Interviewer: The target is a Nuclear transport factor 2 family protein from an Alphaproteobacteria bacterium, possibly just one domain of it, and the binder is a 64-residue minibinder.
Target sequence: MNDIDLGRHSPSAVWEEHVHAEFVLKDADAILRTMVAEPYVFCIPSGMCAKGRAEVREFYARHFLPNIPSDLKLMPLSRATGSDRLVEEFVVRFTHSIRMDWILPDLPPTGRKAEFVLVAVIGFRHGKVSHEHIHWDHAALLGQLGFIDQPFAHAGVTSAARLLKLCDGFGVC
Starting binder: MVKFDEDDDAFDRRFKRRLNKKLKKVDKMSDEEFKEFLKTAKALEYQFLLSQFGDDDYFEERLQ

Modelled complex:
Amino acid sequence: MNDIDLGRHSPSAVWEEHVHAEFVLKDADAILRTMVAEPYVFCIPSGMCAKGRAEVREFYARHFLPNIPSDLKLMPLSRATGSDRLVEEFVVRFTHSIRMDWILPDLPPTGRKAEFVLVAVIGFRHGKVSHEHIHWDHAALLGQLGFIDQPFAHAGVTSAARLLKLCDGFGVC
Amino acid sequence: MVKFDEDDDAFDRRFKRRLNKKLKKVDKMSDEEFKEFLKTAKALEYQFLLSQFGDDDYFEERLQ
């Protein structure tokens, strides 16, 4: 019986396996193997929520993995870890070439480019992912894709690019 | 030996710069160094490199 190696059970190490399963393997069962028996995932701005192993598997298999545009990239900016949680900040970039249920439910593809900040807040129990709270700049995204034209959306539509410039200028992220 | 393409996409150029700072220039790695790096690369670094060099056979090990 293997004792848990602190390195194998660290939030960062488990999260790396989880993200690899999502974006490299694209394998719902590999994703679920990094998660507890009764996890949940909540994509806050879209309202997509899955609770329990069956719903979370369905979310990944039907609503997430098939709905990743072929040019989607995530540039990690910063990560903070505690003993049982992890927060990671990304800039996400893709062309809105397909329907994307998990982020833009009920919206047709626009062909337009998206580039926005996303923050994942991840909980862990017993060395596995117990839950995900996924936040992103939804007003910026909707403004970039042309779904909203409000003045406040215009203020945020360049925030990811401006953040990246600040990160470079201060030698952070 | 892998080399990043000349790229007109600002997002890709920035990601390449961050990788090169972290790794003492990915585009100067030998093939052996690059293969060894890919074994332990962070997932999103791996995904980005796959998007840049994915028609090479370096990536077979972790795609399964």
């Amino acid at each position: 019986m293997n004792d848990i190696d602190l390195g194998r059970h660290s939030p960062s190490a488990v999260w790396e396996e989880h993200v690899h399963a999502e974006f490299v393997l694209k394998d719902a069962d590999a994703i679920l193997r990094t998660m507890v028996a009764e996890p949940y995932v909540f994509c806050i701005p879209s309202g997509m929520c899955a609770k329990g192993r069956a719903e979370v598997r369905e979310f990944y298999a039907r609503h997430f993995l098939p709905n990743i545009p072929s040019d989607l990239k995530l540039m990690p900016l910063s990560r903070a870890t505690g003993s049982d949680r992890l927060v990671e900040e990304f800039v996400v970039r893709f062309t809105h070439s397909i329907r994307m249920d998990w982020i833009l439910p009920d919206l047709p593809p626009t062909g337009r480019k998206a580039e926005f900040v996303l923050v994942a807040v991840i909980g862990f129990r017993h060395g596995k992912v117990s839950h995900e709270h996924i936040h992103w700049d939804h007003a910026a995204l909707l403004g970039q894709l042309g779904f909203i034209d409000q003045p406040f959306a215009h203020a945020g539509v360049t925030s990811a690019a401006r953040l990246l410039k600040l990160c470079d200028g201060f030698g952070v992220c | 030996m892998v080399k990043f393409d000349e790229d007109d996409d600002a997002f890709d150029r920035r990601f390449k710069r961050r990788l090169n700072k972290k790794l003492k220039k990915v585009d100067k790695m030998s093939d052996e160094e690059f293969k060894e790096f890919l074994k332990t690369a962070k997932a999103l670094e791996y995904q980005f490199l796959l998007s840049q060099f994915g028609d090479d056979d370096y990536f077979e090990e972790r795609l399964q």
Every structure and outcome discussed here is a model's computed prediction, and none has been tested in the laboratory. The first mutant is F11Y/K42E/Q47E/F48L. How does it compare with the starting design?

Designer: It's a predicted loss. In the start, F11 on helix 1 packs against the target's K73, M75 and R93. On helix 3, K42 lies against E16 but near the like-charged R79, Q47 packs on F23 and its side chain hydrogen-bonds to the backbone of L72, and F48 covers K73. The mutant has no reliable placement on the target, so its new contacts can't be read, and the four mutations can't be told apart. The starting design remains the current lead.

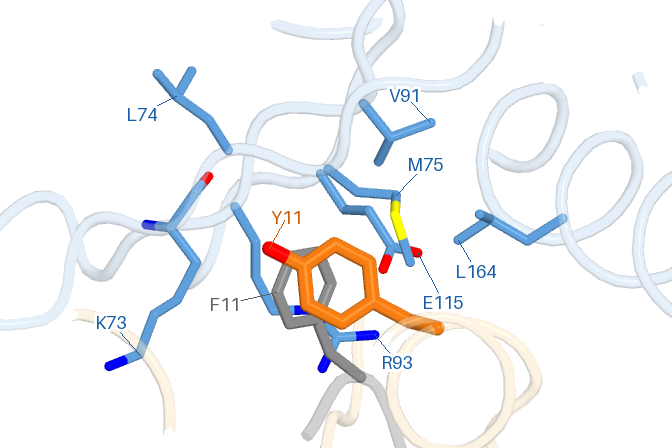
Close-up of F11Y near the target's K73, M75, R93 and L164, with the old side chain in gray, the new one in orange and the target's residues in blue. Throughout, dashed lines are the polar contacts of just the one model drawn; the discussion ignores those that don't recur across predictions.

Interviewer: What does F11M/Y46I/Q52N do to that same design?

Designer: This mutant also brings a predicted loss. F11 has the contacts just described, Y46 on helix 3 packs on the target's H20 and V24, and Q52, further along that helix, only grazes K73. Again the model can't settle on how the mutant docks. Two aromatic rings are given up at once, which may weaken the packing, but the three changes aren't separated. Nothing is carried forward.

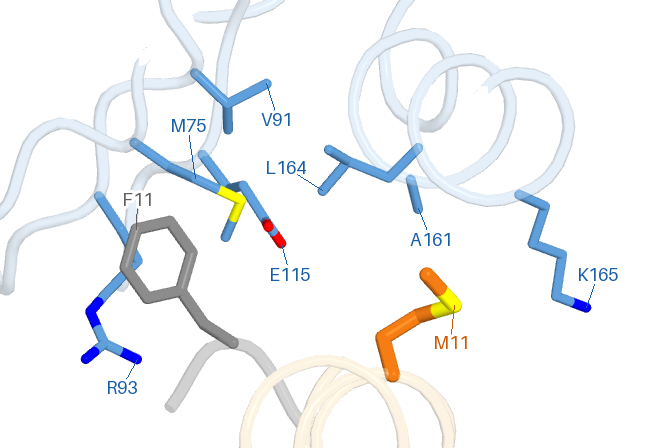
Close-up of F11M, with the mutant laid onto the earlier design's pose, near the target's M75, V91, R93 and L164.

Interviewer: Next is D8T/K25E/A41P/Q47E: one mutation in the first loop, one on helix 1 and two on helix 3.

Designer: A large predicted gain. Positions 8 and 25 have no steady target contact before or after. A41 has none either, but P41 packs on the target's A13. At position 47, glutamine's contacts with F23 and L72 give way to a glutamate that packs on H20 and hydrogen-bonds to it. The whole pose shifts: F15 now also reaches K73 and L74, L44 gains E17, R14 loses M75, and K42 moves off E16 and away from R79. The better fit may come from that shift, but no single mutation can claim it. All four are carried forward in the new current lead.

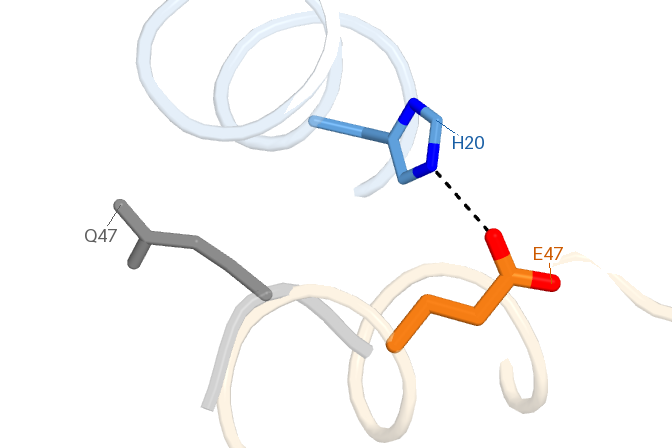
Close-up of Q47E, with the old binder laid onto the new pose, beside the target's H20.

Interviewer: On that lead, what happens with F11Y/D12N/K42Q/E47R?

Designer: A large predicted loss. In the shifted pose F11 is more deeply engaged, touching the target's K73, M75, V91, R93, E115 and L164. Its neighbour D12 forms a salt bridge with K73, K42 makes slight contact with E16, and E47 holds H20. The mutant's binding pose is unreliable, so what replaces these contacts is unknown. D12N does remove the charge needed for the K73 salt bridge, a likely cost, though three other mutations share the result. The lead stands.

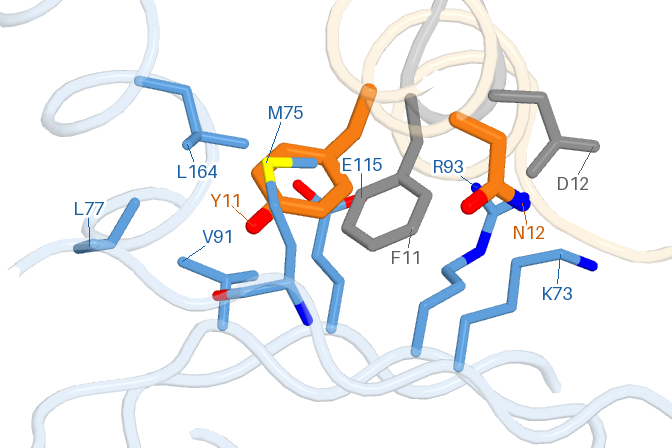
Close-up of F11Y and D12N, with the mutant laid onto the earlier design's pose, near the target's K73, M75, R93 and E115.

Interviewer: And D12A/R17Q/F48Y, two mutations on helix 1 and one on helix 3?

Designer: Another large predicted loss, and another mutant without a dependable pose. Before the change, D12 pairs with the target's K73, R17 sits at the edge of D168, and F48 packs on V19, F23 and L74. Both helix 1 mutations swap a charged side chain for an uncharged one beside an oppositely charged target residue, which may explain part of the drop. The trial can't divide the blame, and the lead is unchanged.

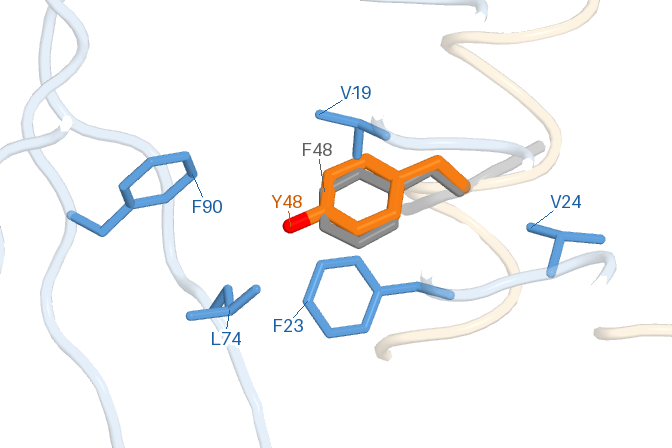
Close-up of F48Y near the target's V19, F23, V24, L74 and F90.

Interviewer: Now a single mutation, E45Y, in the middle of helix 3.

Designer: It gives a predicted gain, and with only one mutation the credit is clear. E45 packs on the target's E16 but sits close to two like charges, E16 and E88. Y45 still packs on E16, adds V19, and forms a hydrogen bond with E88. The likely reason is that tyrosine removes a negative charge from an acidic patch. E45Y joins the current lead.

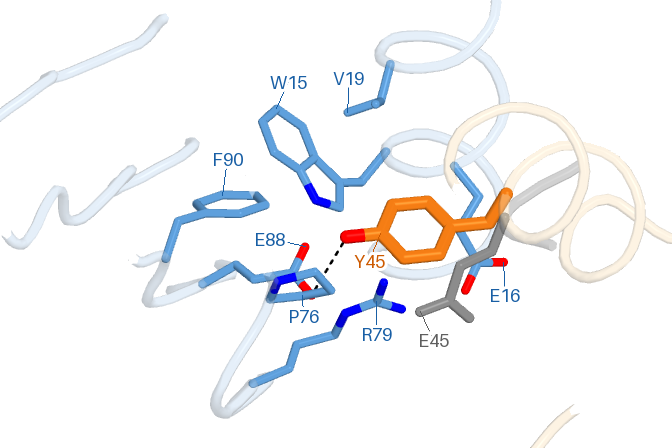
Close-up of E45Y near the target's E16, V19, P76 and E88.

Interviewer: How does F4N/F15Y/F48Y fare against it?

Designer: It's a predicted loss, although the contacts look healthy. F4, in the first loop, has no steady contact, and N4 only brushes the target's K113. Y15 keeps all of F15's packing on K73, L74, M75 and P76, and its side chain adds a hydrogen bond to the backbone of L74. Y48 keeps V19 and F23 but trades L74 for V24, while Y45 gains P76. These contacts don't explain the drop. None of the three mutations is kept.

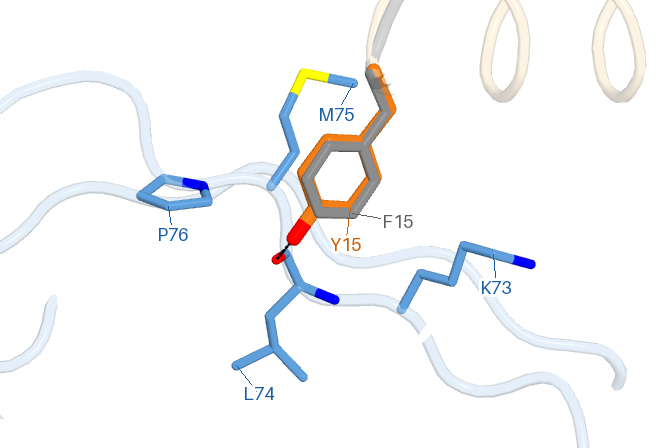
Close-up of F15Y beside the target's K73, L74, M75 and P76.

Interviewer: What about E47Q alone, which puts the original helix 3 glutamine back?

Designer: No predicted change. E47 hydrogen-bonds to the target's H20, and so does Q47. Both side chains are polar, which probably makes them interchangeable here, and the negative charge seems to add little. The lead keeps E47.

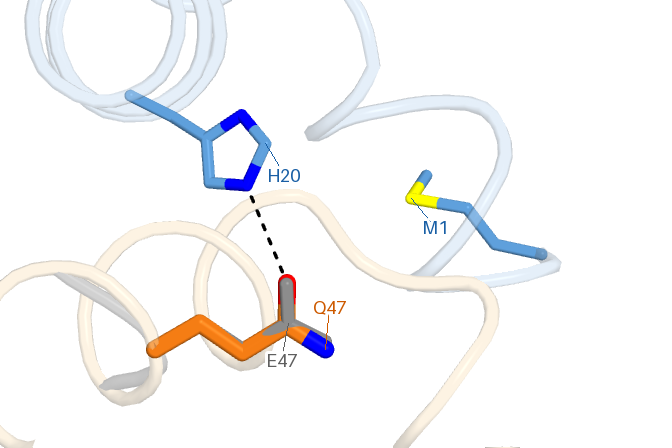
Close-up of E47Q beside the target's M1 and H20.

Interviewer: Then the same E47Q, combined with F15M and Y45M?

Designer: F15M/Y45M/E47Q is a large predicted loss. M15 holds on to the target's K73 and M75 but drops L74 and P76. M45 still packs on E16 and V19, yet loses the hydrogen bond to E88, which methionine's nonpolar side chain is poorly suited to replace. Q47 keeps its bond to H20. Since E47Q is neutral alone, suspicion falls on the two methionines, without showing which matters more. The lead is untouched.

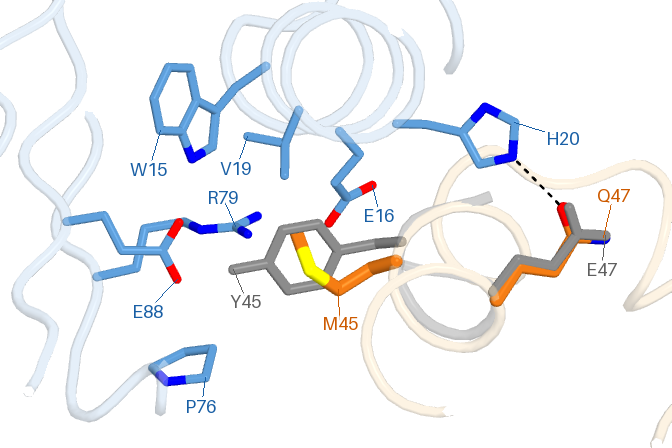
Close-up of Y45M and E47Q near the target's E16, V19, H20 and E88.

Interviewer: D55A sits in the loop after helix 3. Does it matter?

Designer: There's no predicted change. Neither D55 nor A55 has a steady contact with the target. Elsewhere E47 picks up packing on H20 and V24, but that brings no visible benefit. The mutation isn't adopted at this point.

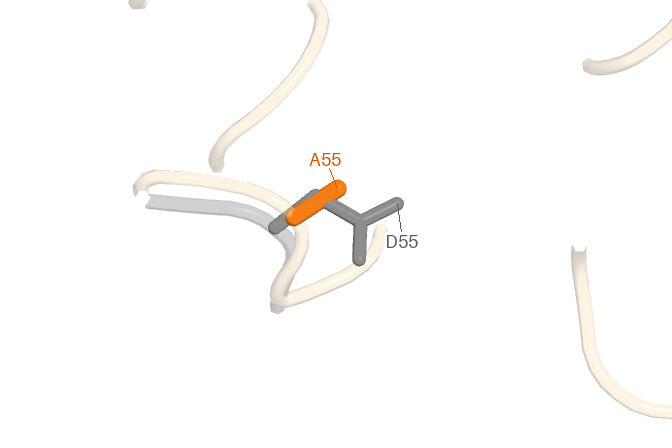
Close-up of D55A, where no target residue is close enough to be drawn.

Interviewer: D12V changes only the helix 1 aspartate. What comes of it?

Designer: A large predicted loss, this time from one mutation. D12 makes salt bridges with the target's K73 and R93, while V12 packs on M75 instead. F15 also gains F170, and K42 gains a salt bridge with E16 while coming close to the like-charged R79. Those extras don't make up for the change. Valine has no charge to offer two basic residues, and that is the probable reason. D12 stays.

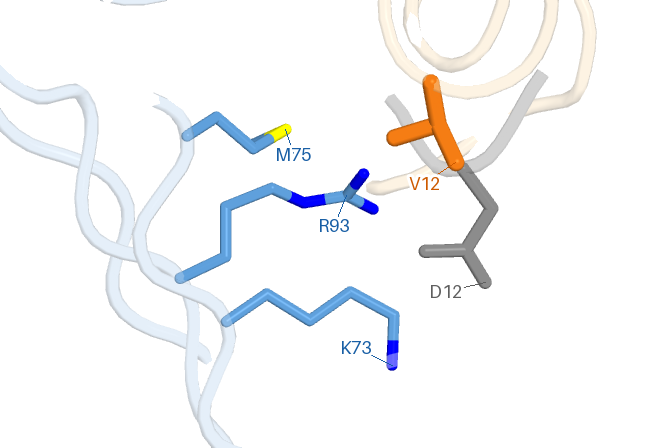
Close-up of D12V beside the target's K73, M75 and R93.

Interviewer: Next, V2W/F4D/K39Y/P41H, spread over the first loop, helix 2 and the start of helix 3.

Designer: A predicted loss. V2 and F4 begin without steady contacts. W2 then lightly touches the target's K113, and D4 packs on it. K39 gives up a slight contact with I4, while H41 keeps P41's packing on A13 and adds R8 and E17. Y45 gains P76 as well. On paper the mutant touches more of the target, so the contacts don't explain the result, and the four mutations aren't separated. None is kept.

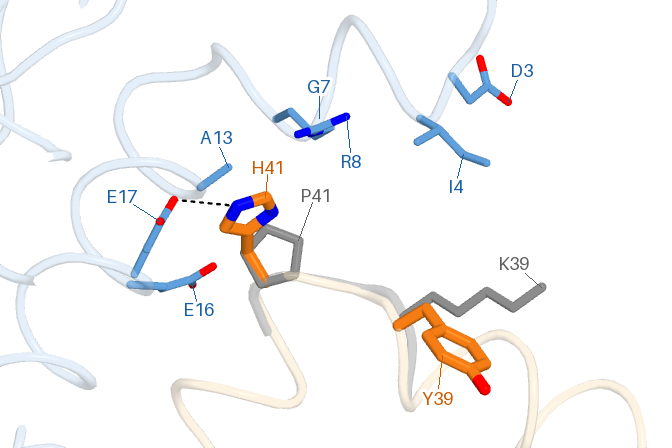
Close-up of P41H and K39Y near the target's I4, R8, A13 and E17.

Interviewer: And L44D, a single mutation on helix 3?

Designer: This is a predicted loss. L44 packs on the target's E17 and H20, and D44 keeps only H20. A new contact between F4 and E115 doesn't compensate. Placing a negative charge near E17 is probably unfavourable, and the nonpolar packing there is lost too. The current lead keeps its leucine.

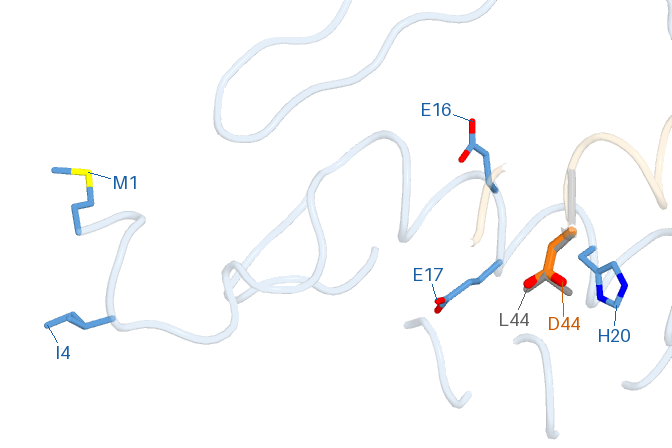
Close-up of L44D near the target's E16, E17 and H20.

Interviewer: R18H swaps one basic side chain on helix 1 for another. Is that enough?

Designer: It's a predicted loss. R18 packs on the target's M75, and its side chain hydrogen-bonds to the backbone of P76 and C173. H18 packs on M75 and C173 but makes neither hydrogen bond. The smaller histidine probably can't do both jobs at once. R18 remains.

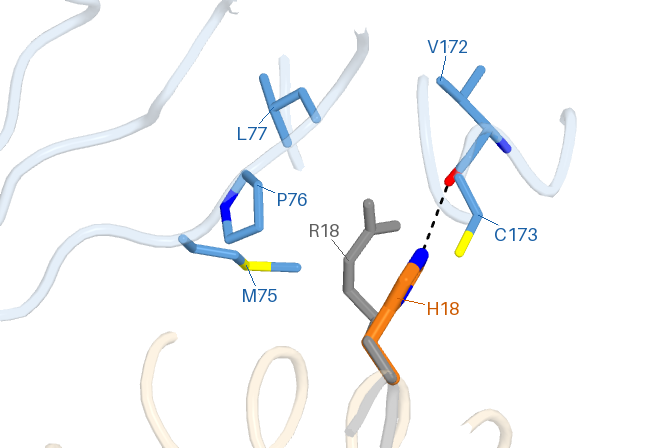
Close-up of R18H near the target's M75, P76 and C173.

Interviewer: What does F11L/R17K/Q52P/F53W do?

Designer: A large predicted loss, with damage in several places. L11 keeps only R93 and E115 of F11's six target contacts. K17 loses R17's salt bridge with D168. P52 still packs on K73 but gives up L74, including the side-chain hydrogen bond to its backbone. W53 packs on K73 just as F53 does. D12 also loses its salt bridge with K73, while F4 gains E115 and K42 pairs with E16 close to R79. Leucine's smaller, non-aromatic side chain may account for the thinner packing at position 11, but the overall loss belongs to the set. The lead stands.

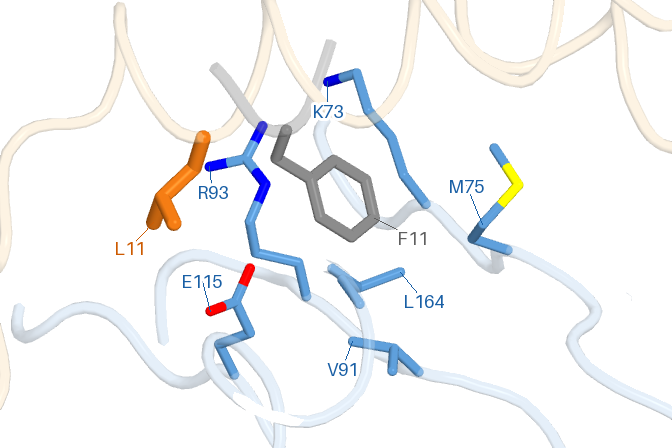
Close-up of F11L near the target's K73, M75, V91, R93, E115 and L164.

Interviewer: D5L puts a greasy residue into the first loop. How does that turn out?

Designer: No predicted change, despite many new contacts. D5 touches nothing steadily, whereas L5 packs on the target's K113, A114, E115 and Q144. F4 gains V157, and the backbone of E6 hydrogen-bonds to R93 and E115. Against that, D12 loses its salt bridge with K73, which may cancel the benefit. D5 is retained.

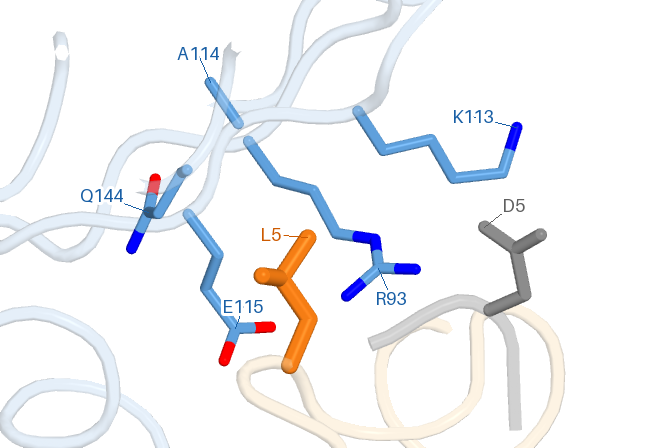
Close-up of D5L, with the old binder laid onto the new pose, near the target's K113, A114, E115 and Q144.

Interviewer: Now F11R/F15W/K39G/E47D, on the same lead.

Designer: A large predicted loss. R11 forms a salt bridge with the target's E115 but abandons F11's broad packing. W15 keeps M75 and P76, gains F170, and loses K73 and L74. G39 drops the slight contact with I4, and D47 still bonds to H20 and packs on it. Around them, M1 gains R112, F4 gains E115, K42 pairs with E16, and R14 loses L164. An arginine at position 11 also enters a region containing K73 and R93, so charge repulsion is a plausible contributor. The four mutations remain entangled, and none is kept.

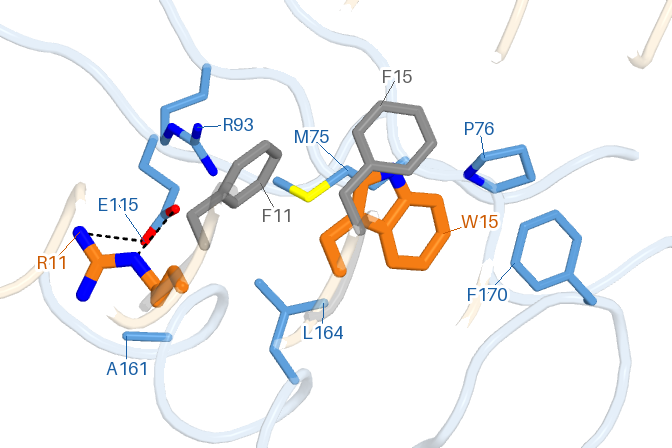
Close-up of F15W and F11R near the target's M75, P76, R93, E115 and F170.

Interviewer: T8D/E47Q/D55A combines two mutations already seen alone with a return to the original aspartate at position 8. What does the model say?

Designer: A predicted gain. Positions 8 and 55 have no steady target contact before or after, and Q47 keeps the hydrogen bond to H20. The only other difference is that F11 no longer packs on L164. E47Q and D55A are each neutral alone, so the gain may come from T8D or from the combination; the contacts don't say which. All three are carried forward in the new current lead.

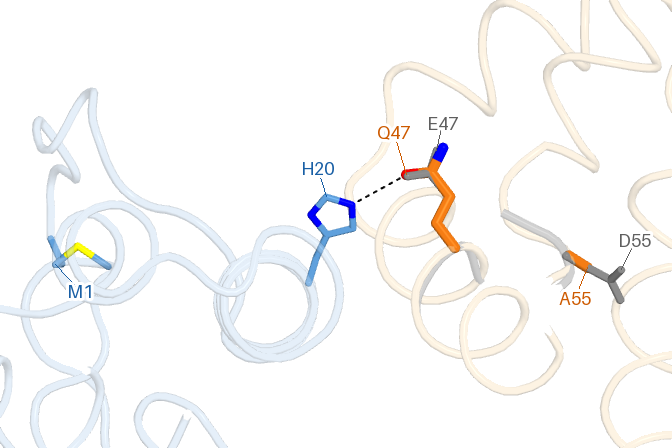
Close-up of E47Q and D55A, with the target's M1 and H20.

Interviewer: And F15L on that lead?

Designer: No predicted change. F15 packs on the target's K73, L74, M75 and P76, and L15 keeps only K73 and M75. D12 adds packing on K73 and Y45 adds P76, while P41 loses E17. Those gains may offset the lost packing, since leucine is still nonpolar. F15 stays.

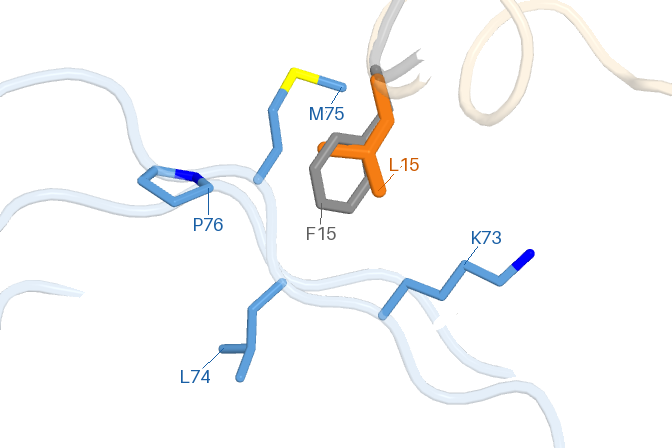
Close-up of F15L beside the target's K73, L74, M75 and P76.

Interviewer: Which design is the overall best, then, and how far has it come?

Designer: It's the T8D/E47Q/D55A mutant, a large predicted gain over the start. It differs from the starting design by K25E, A41P, E45Y and D55A, as positions 8 and 47 are back to their original residues.
Final binder: MVKFDEDDDAFDRRFKRRLNKKLKEVDKMSDEEFKEFLKTPKALYYQFLLSQFGADDYFEERLQ

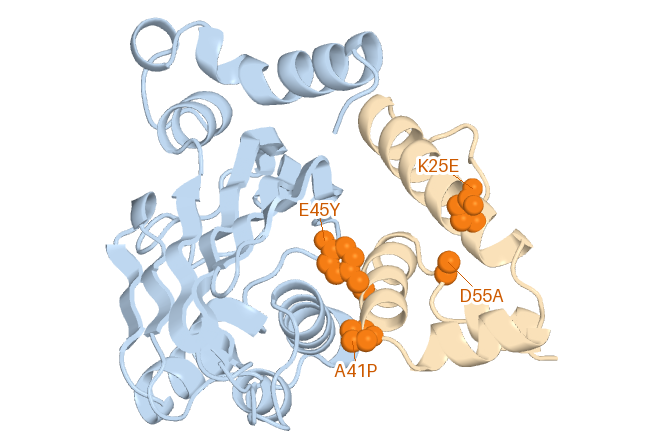
The whole final complex, with the target in pale blue, the binder in pale orange and the side chains that differ from the start as orange spheres.

Interviewer: What does this target want from a binder?

Designer: The predictions favor two helices doing different jobs. On helix 1, position 12 needs a negative charge to meet the target's K73 and R93: valine alone brings a large predicted loss, and both neutral polar and small replacements sit in losing sets. Position 18 favors arginine, which packs on M75 and reaches the backbone of P76 and C173. Position 11 appears to want phenylalanine, since tyrosine, methionine, leucine and arginine all appear in losing mutants, though never alone. Position 15 needs nonpolar packing but is more forgiving, as leucine matches phenylalanine.

On helix 3, position 45 favors tyrosine, which packs on E16 and V19 and bonds to E88. Position 44 favors leucine over aspartate beside E17 and H20. Position 47 needs a polar partner for H20, and glutamine and glutamate serve equally well when swapped alone. Phenylalanine at 48 and proline at 41 look useful, but neither is isolated by a trial.

The things to avoid are negative charge near E16, E17 and E88, and loss of the negative charge facing K73 and R93. Extra contacts also deserve caution: D5L touches much more of the target around K113 with no predicted gain. Contact counts alone don't decide the outcome, and T8D/E47Q/D55A shows a predicted gain that the contacts can't explain.